User: The target is an NYN domain-containing protein from Nocardioides.

Target sequence: MATRPPRHTHRTHAATINRRRYTTGRRLVVVDIENLIGGAVLHHTEALWARRRLTQVRAVTETDQVVIGTSHIGLIHVGTAWTHQRYVVGSGPDGADLALLEVLAEDLPTKYDEVVLASGDGIFTDAVAALCAAGVRVHVVAVRNRLSRRLRLVASQITLLDQPYDAAAISASA

Starting minibinder: MSSQEALEEVLELMSEISIKIVKNEGISKKDRKEFNKVIKELEKAFFTEDGYFGFVDNKELFESLAKKLKKILK

Structure prediction before any mutation:
Amino acid sequence: MATRPPRHTHRTHAATINRRRYTTGRRLVVVDIENLIGGAVLHHTEALWARRRLTQVRAVTETDQVVIGTSHIGLIHVGTAWTHQRYVVGSGPDGADLALLEVLAEDLPTKYDEVVLASGDGIFTDAVAALCAAGVRVHVVAVRNRLSRRLRLVASQITLLDQPYDAAAISASA
Amino acid sequence: MSSQEALEEVLELMSEISIKIVKNEGISKKDRKEFNKVIKELEKAFFTEDGYFGFVDNKELFESLAKKLKKILK
């Protein structure tokens, strides 16, 4: 693993890259879909909801690169409902989180000015802090009652989703 | 039936079985192992080693998997 690049915030370079990207730089969107749903993805409509909700709040756009973490049970539902993305899969209750932690440990500061983390799970706190220390802006998007205090304290920006998976998220309370 | 219709049936059967497993309702340990084999088969059919989704038009595979899933629900 290369050492962290000596980067300013990408804002010092926004003028030179203006309007070539829909924001101010390249973004990676890292999705912990089980945190958003409140459990494993057991039906196609749950994955569709997550895709649509993140699009509505502009946590994901057409130009973003997206990585979605899921358990094996959810993978086919996610892949068929939210196509053309990178998927990482983990076994067991925390397996998807561990796979996403590996993504967050990649050499992201040399590739991205911003990371969007769609999860409120506190397991990501140290990874987010490290990205911020490396000059990457980290925007956390999470359901309000699933956002850990530790993660909230280290994020560069927070967007709260006030409604969990629609009223139907109650029926998916697995 | 079309390949897409066969896939949709697989997805619905998987959803039904997954819900029962999560609720600990009526799926034996033997049948959970069979379900996991179906999951692995679908993963091999759809996802690359790098984790990208690849389309598979394989009606025969989906019909075979649906039959296995129906036996689990029986």

Model: All structures and effects on binding here are computed, and none has been tested experimentally.

User: The first step is F55L, at a binder loop residue with no stable target contact. Is it predicted to enhance affinity, reduce it, or be neutral?

Model: It sharply reduces predicted affinity. L55 makes no stable contact either. Binder L11 trades target H77 for T80, and target I76 meets binder F53 instead of F47, but these shifts hardly explain so large a drop.

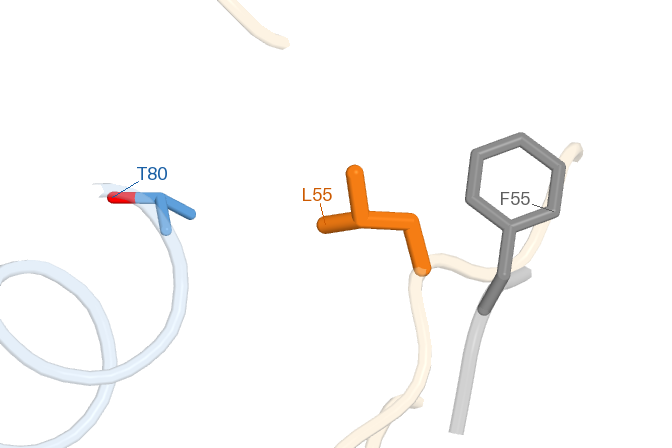
F55L near target T80, with the old side chain gray, the new one orange and target residues blue. Each close-up shows one of several predicted models, with close polar atoms joined by dashes; only those that persist from model to model count as bonds in the text.

User: Next is L11V/E12M/E43K. In binder helix 1, L11 rests against target I76 and H77, and E12 hydrogen-bonds to target H43. In helix 2, E43 hydrogen-bonds to target H72 and touches L75. Gain, loss, or neutral?

Model: A large predicted loss, with no reliable bound arrangement. Removing the glutamates' hydrogen bonds may contribute, but no single mutation can be blamed.

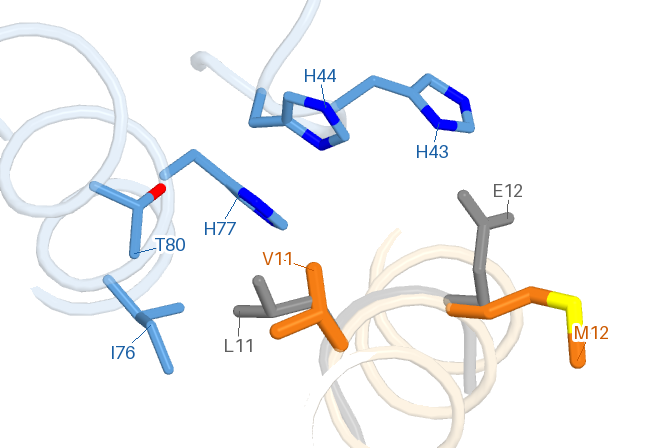
L11V and E12M with target H43, H44, I76, H77 and T80.

User: F53, on the binder's strand, lies against target G79, T80 and Y87. Would F53Y be preferred over the baseline?

Model: No, the baseline is predicted to bind better. Y53 keeps those partners and adds target T83, but binder L11, I39 and E43 lose packing against target H77, I73 and H72, respectively. Accommodating the hydroxyl may nudge the helices out of place.

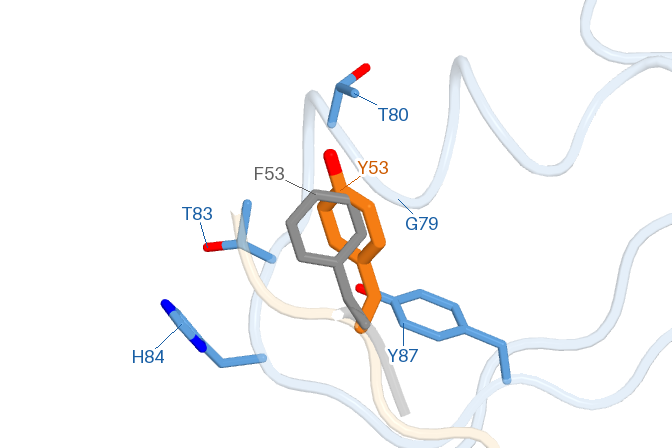
F53Y among target G79, T80, T83, H84 and Y87.

User: How would you classify E12R, which replaces the binder glutamate that hydrogen-bonds to target H43?

Model: Affinity-reducing, by prediction. R12 finds no lasting partner, while binder L11 leaves target H77 and binder F47 leaves target I76. Arginine's side chain donates hydrogen bonds, so it probably cannot replace an acceptor facing this histidine.

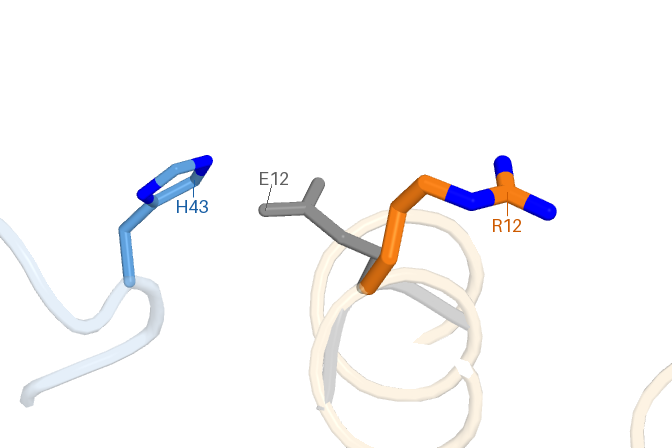
E12R beside target H43.

User: Binder Y52 sits on the strand against target Q85 and R86. Is Y52L a gain, a loss, or neutral?

Model: A predicted loss. L52 only grazes Q85, and binder L11 and I39 lose target H77 and H72, respectively. The broad aromatic ring likely covers the target's strand better than leucine can.

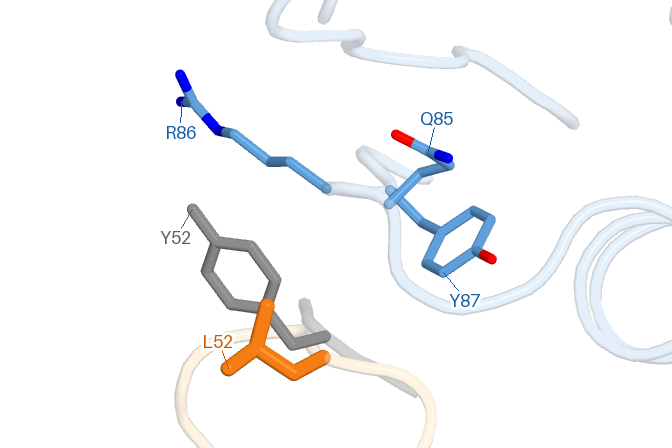
Y52L alongside target Q85, R86 and Y87.

User: Binder V22 touches target L42, binder E43 engages target H72 and L75, and binder G51 forms a backbone hydrogen bond with target Y87. Would V22P/E43S/G51F be preferred?

Model: No, the baseline is expected to bind far better, and the variant has no dependable placement. Proline may disrupt helix 1, serine may fall short of H72, and phenylalanine may crowd the strand pairing, but their effects cannot be separated.

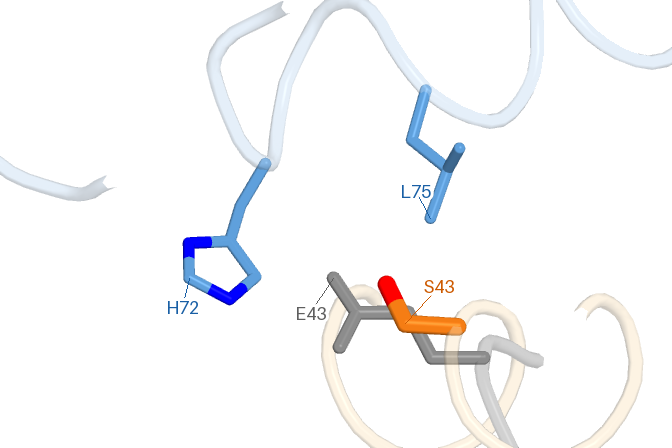
E43S with target H72 and L75.

User: In the binder's helices, L11 contacts target I76 and H77, I19 contacts target L42, and I39 contacts target H72 and I73. How does L11I/I19T/I39R classify?

Model: As affinity-enhancing in the predictions, so it replaces the starting design as the baseline. I11 keeps I76, T19 only brushes target L42, and R39 keeps H72, while binder S18 loses target L42. These sparser contacts do not explain the improvement, and the credit belongs to the combination.

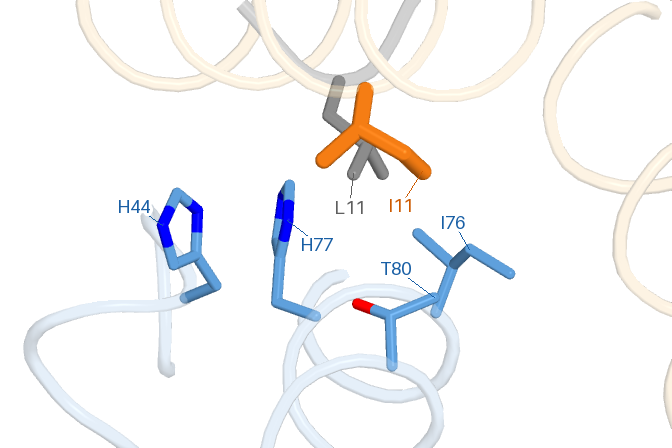
L11I with target H44, I76, H77 and T80.

User: On this baseline, V22N/E43D/Y52F changes binder V22, against target L42; E43, bonded to target H72 and touching L75; and Y52, against target Q85 and R86. Gain, loss, or neutral?

Model: A large computed loss, with no trustworthy docked structure. Asparagine puts a polar group by a leucine, aspartate shortens the acid's reach, and phenylalanine drops a hydroxyl. Any of these could matter.

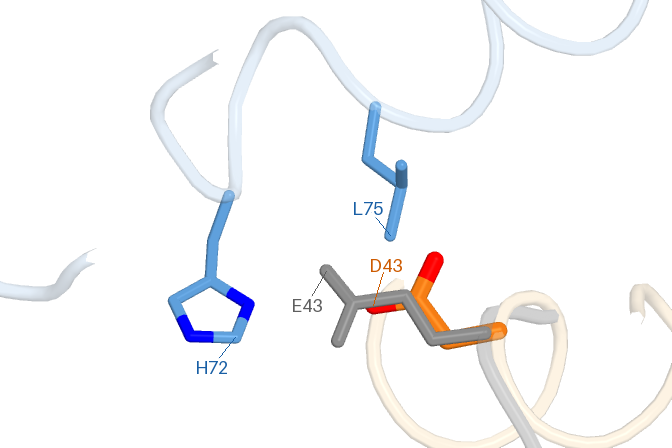
E43D with target H72 and L75, the variant overlaid on the earlier design's pose.

User: Binder S18, in helix 1, now touches target I73. Would S18D be preferred over the baseline?

Model: Yes, it is predicted to bind far better and is carried forward. D18 rests on target L42 and hydrogen-bonds to target H77, whose ring is a plausible partner for a carboxylate. Elsewhere, binder L42 and E43 pick up target I76 as binder F46 leaves it, and binder F47 reaches target V89. The new bond may anchor helix 1.

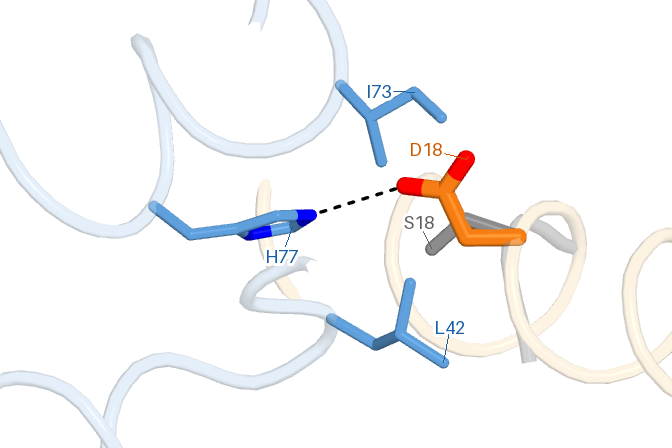
S18D with target L42, I73 and H77.

User: Binder loop residue F47 lies against target L75, Y87 and V89. Does F47L enhance affinity, reduce it, or neither?

Model: It enhances modelled affinity and joins the baseline. L47 retains only L75, and binder E43 loses target I76. A smaller hydrophobic side chain may fit more comfortably, though the contacts alone do not account for the gain.

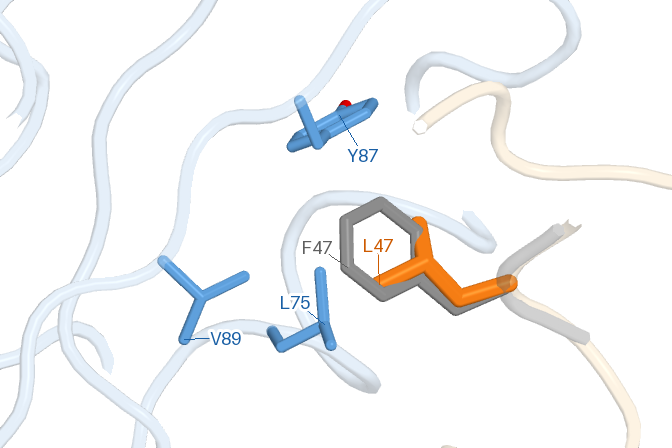
F47L with target L75, Y87 and V89.

User: Binder D18 touches target L42 and hydrogen-bonds to target H77. What label does D18F get?

Model: A large predicted loss, leaving the binder's position uncertain. Phenylalanine cannot make that hydrogen bond and may be too bulky here.

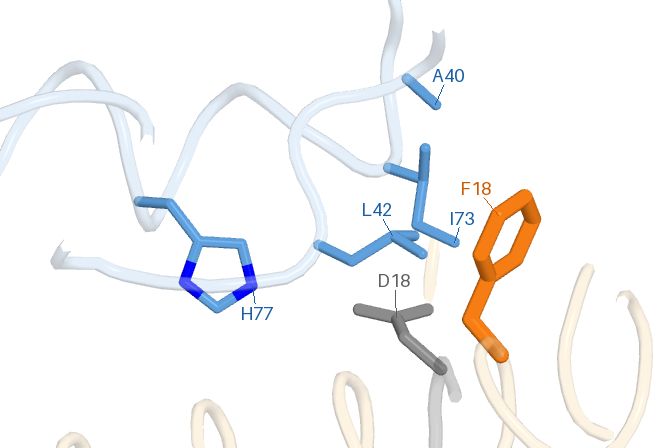
D18F with target A40, L42, I73 and H77.

User: D18T puts a small polar side chain in place of that same aspartate by target L42 and H77. Would it be preferred?

Model: No, the baseline should bind better, according to the predictions. T18 only skims target L42, I73 and H77. Other baseline contacts go too: binder T19's hydrogen bond to target H43, binder V22's packing on target L42, and binder R39's bond to the backbone of target I73. With serine, threonine and phenylalanine all behind aspartate, the carboxylate itself seems important.

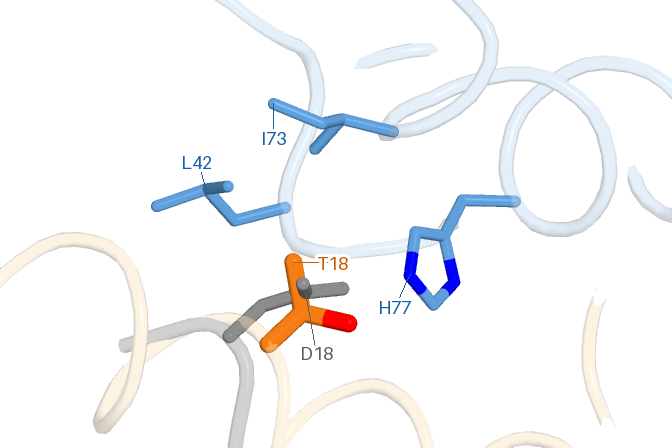
D18T with target L42, I73 and H77.

User: The binder's own L42 touches target I76, and its L47 touches target L75. Its F53 nestles among target L75, I76, G79, T80 and Y87, pairing backbones with H84 and Q85. How would you classify L42G/L47T/F53S?

Model: Strongly affinity-reducing, by prediction, with no convincing complex. Together these mutations probably strip away much of the nonpolar surface covering the target's helix, and glycine may also loosen binder helix 2.

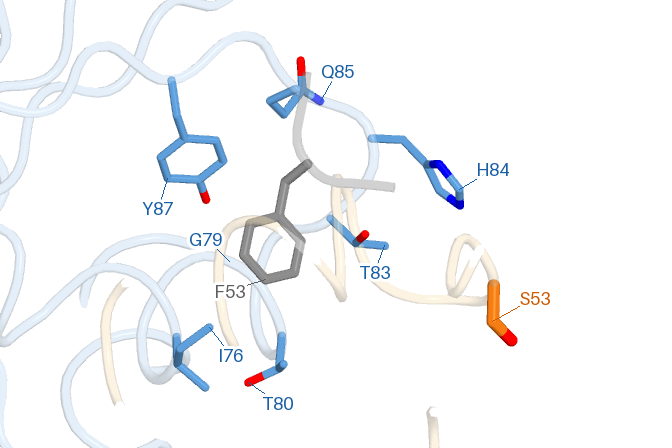
F53S with target I76, G79, T80, H84, Q85 and Y87, the variant overlaid on the earlier design's pose.

User: Binder V10 has no lasting target contact, and binder F55 just grazes target H84. Binder R39 lies against target H72 and I73 and bonds to the latter's backbone. Is V10I/R39I/F55N a gain, a loss, or neutral?

Model: A large modelled loss, and the variant cannot be placed reliably. Losing arginine's hydrogen bond is one possible cause, but the earlier F55L result suggests that position 55 is sensitive too.

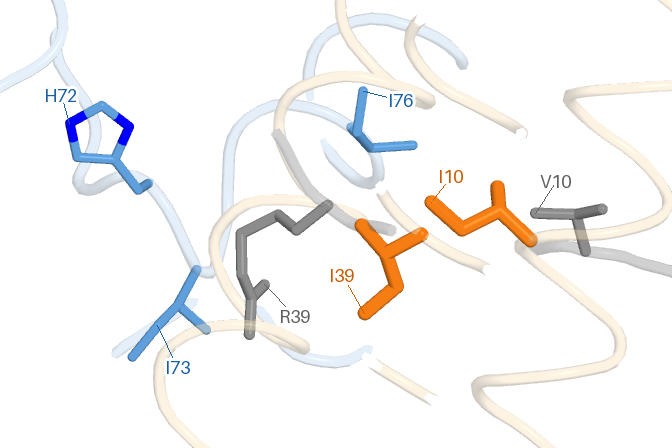
R39I and V10I with target H72, I73 and I76, the variant overlaid on the earlier design's pose.

User: R39A changes only that binder arginine at target H72 and I73. Would it be preferred over the baseline?

Model: No, the baseline is predicted to bind far better. A39 holds no steady contact, and binder F46 regaining target I76 does not compensate. Arginine likely supplies both the length to pack here and a donor for the backbone carbonyl.

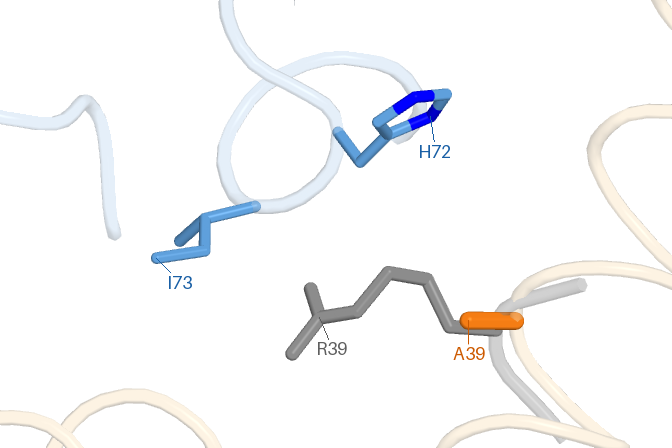
R39A with target H72 and I73.

User: Which design comes out best overall?

Model: The one carrying L11I/S18D/I19T/I39R/F47L. It is predicted to bind far better than the start, with a confidently modelled interface.

Final sequence: MSSQEALEEVIELMSEIDTKIVKNEGISKKDRKEFNKVRKELEKAFLTEDGYFGFVDNKELFESLAKKLKKILK

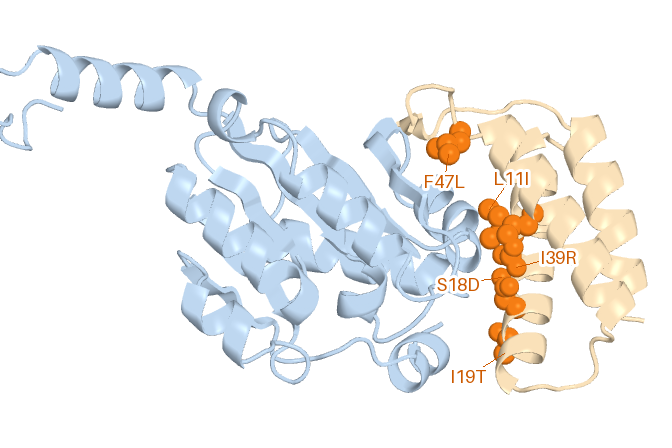
The final complex, with the target pale blue, the binder pale orange and side chains that differ from the start as orange spheres.

User: What does this target want from a binder?

Model: The predictions favor hydrophobic cover for the target's helix, bordered by polar partners. Binder F53, M14, L42 and L47 cover the patch around target L75 and I76, while binder I11 and F46 meet target T80. Binder G51 and F53 pair with the backbone of the target's strand, with aromatic Y52 lying along it.

Among polar positions, single mutations best support aspartate at binder 18 for target H77 and arginine at binder 39 for the backbone of target I73. Binder E43 bonds to target H72, though it is only ever changed in combination. Binder S15, T19 and V22 hold the target's L42 and H43 loop.

The predictions favor leucine over phenylalanine at binder 47, and keeping F55 despite its scant contact. They argue against arginine at 12, phenylalanine or threonine at 18, alanine at 39, leucine at 52 and an added hydroxyl at 53.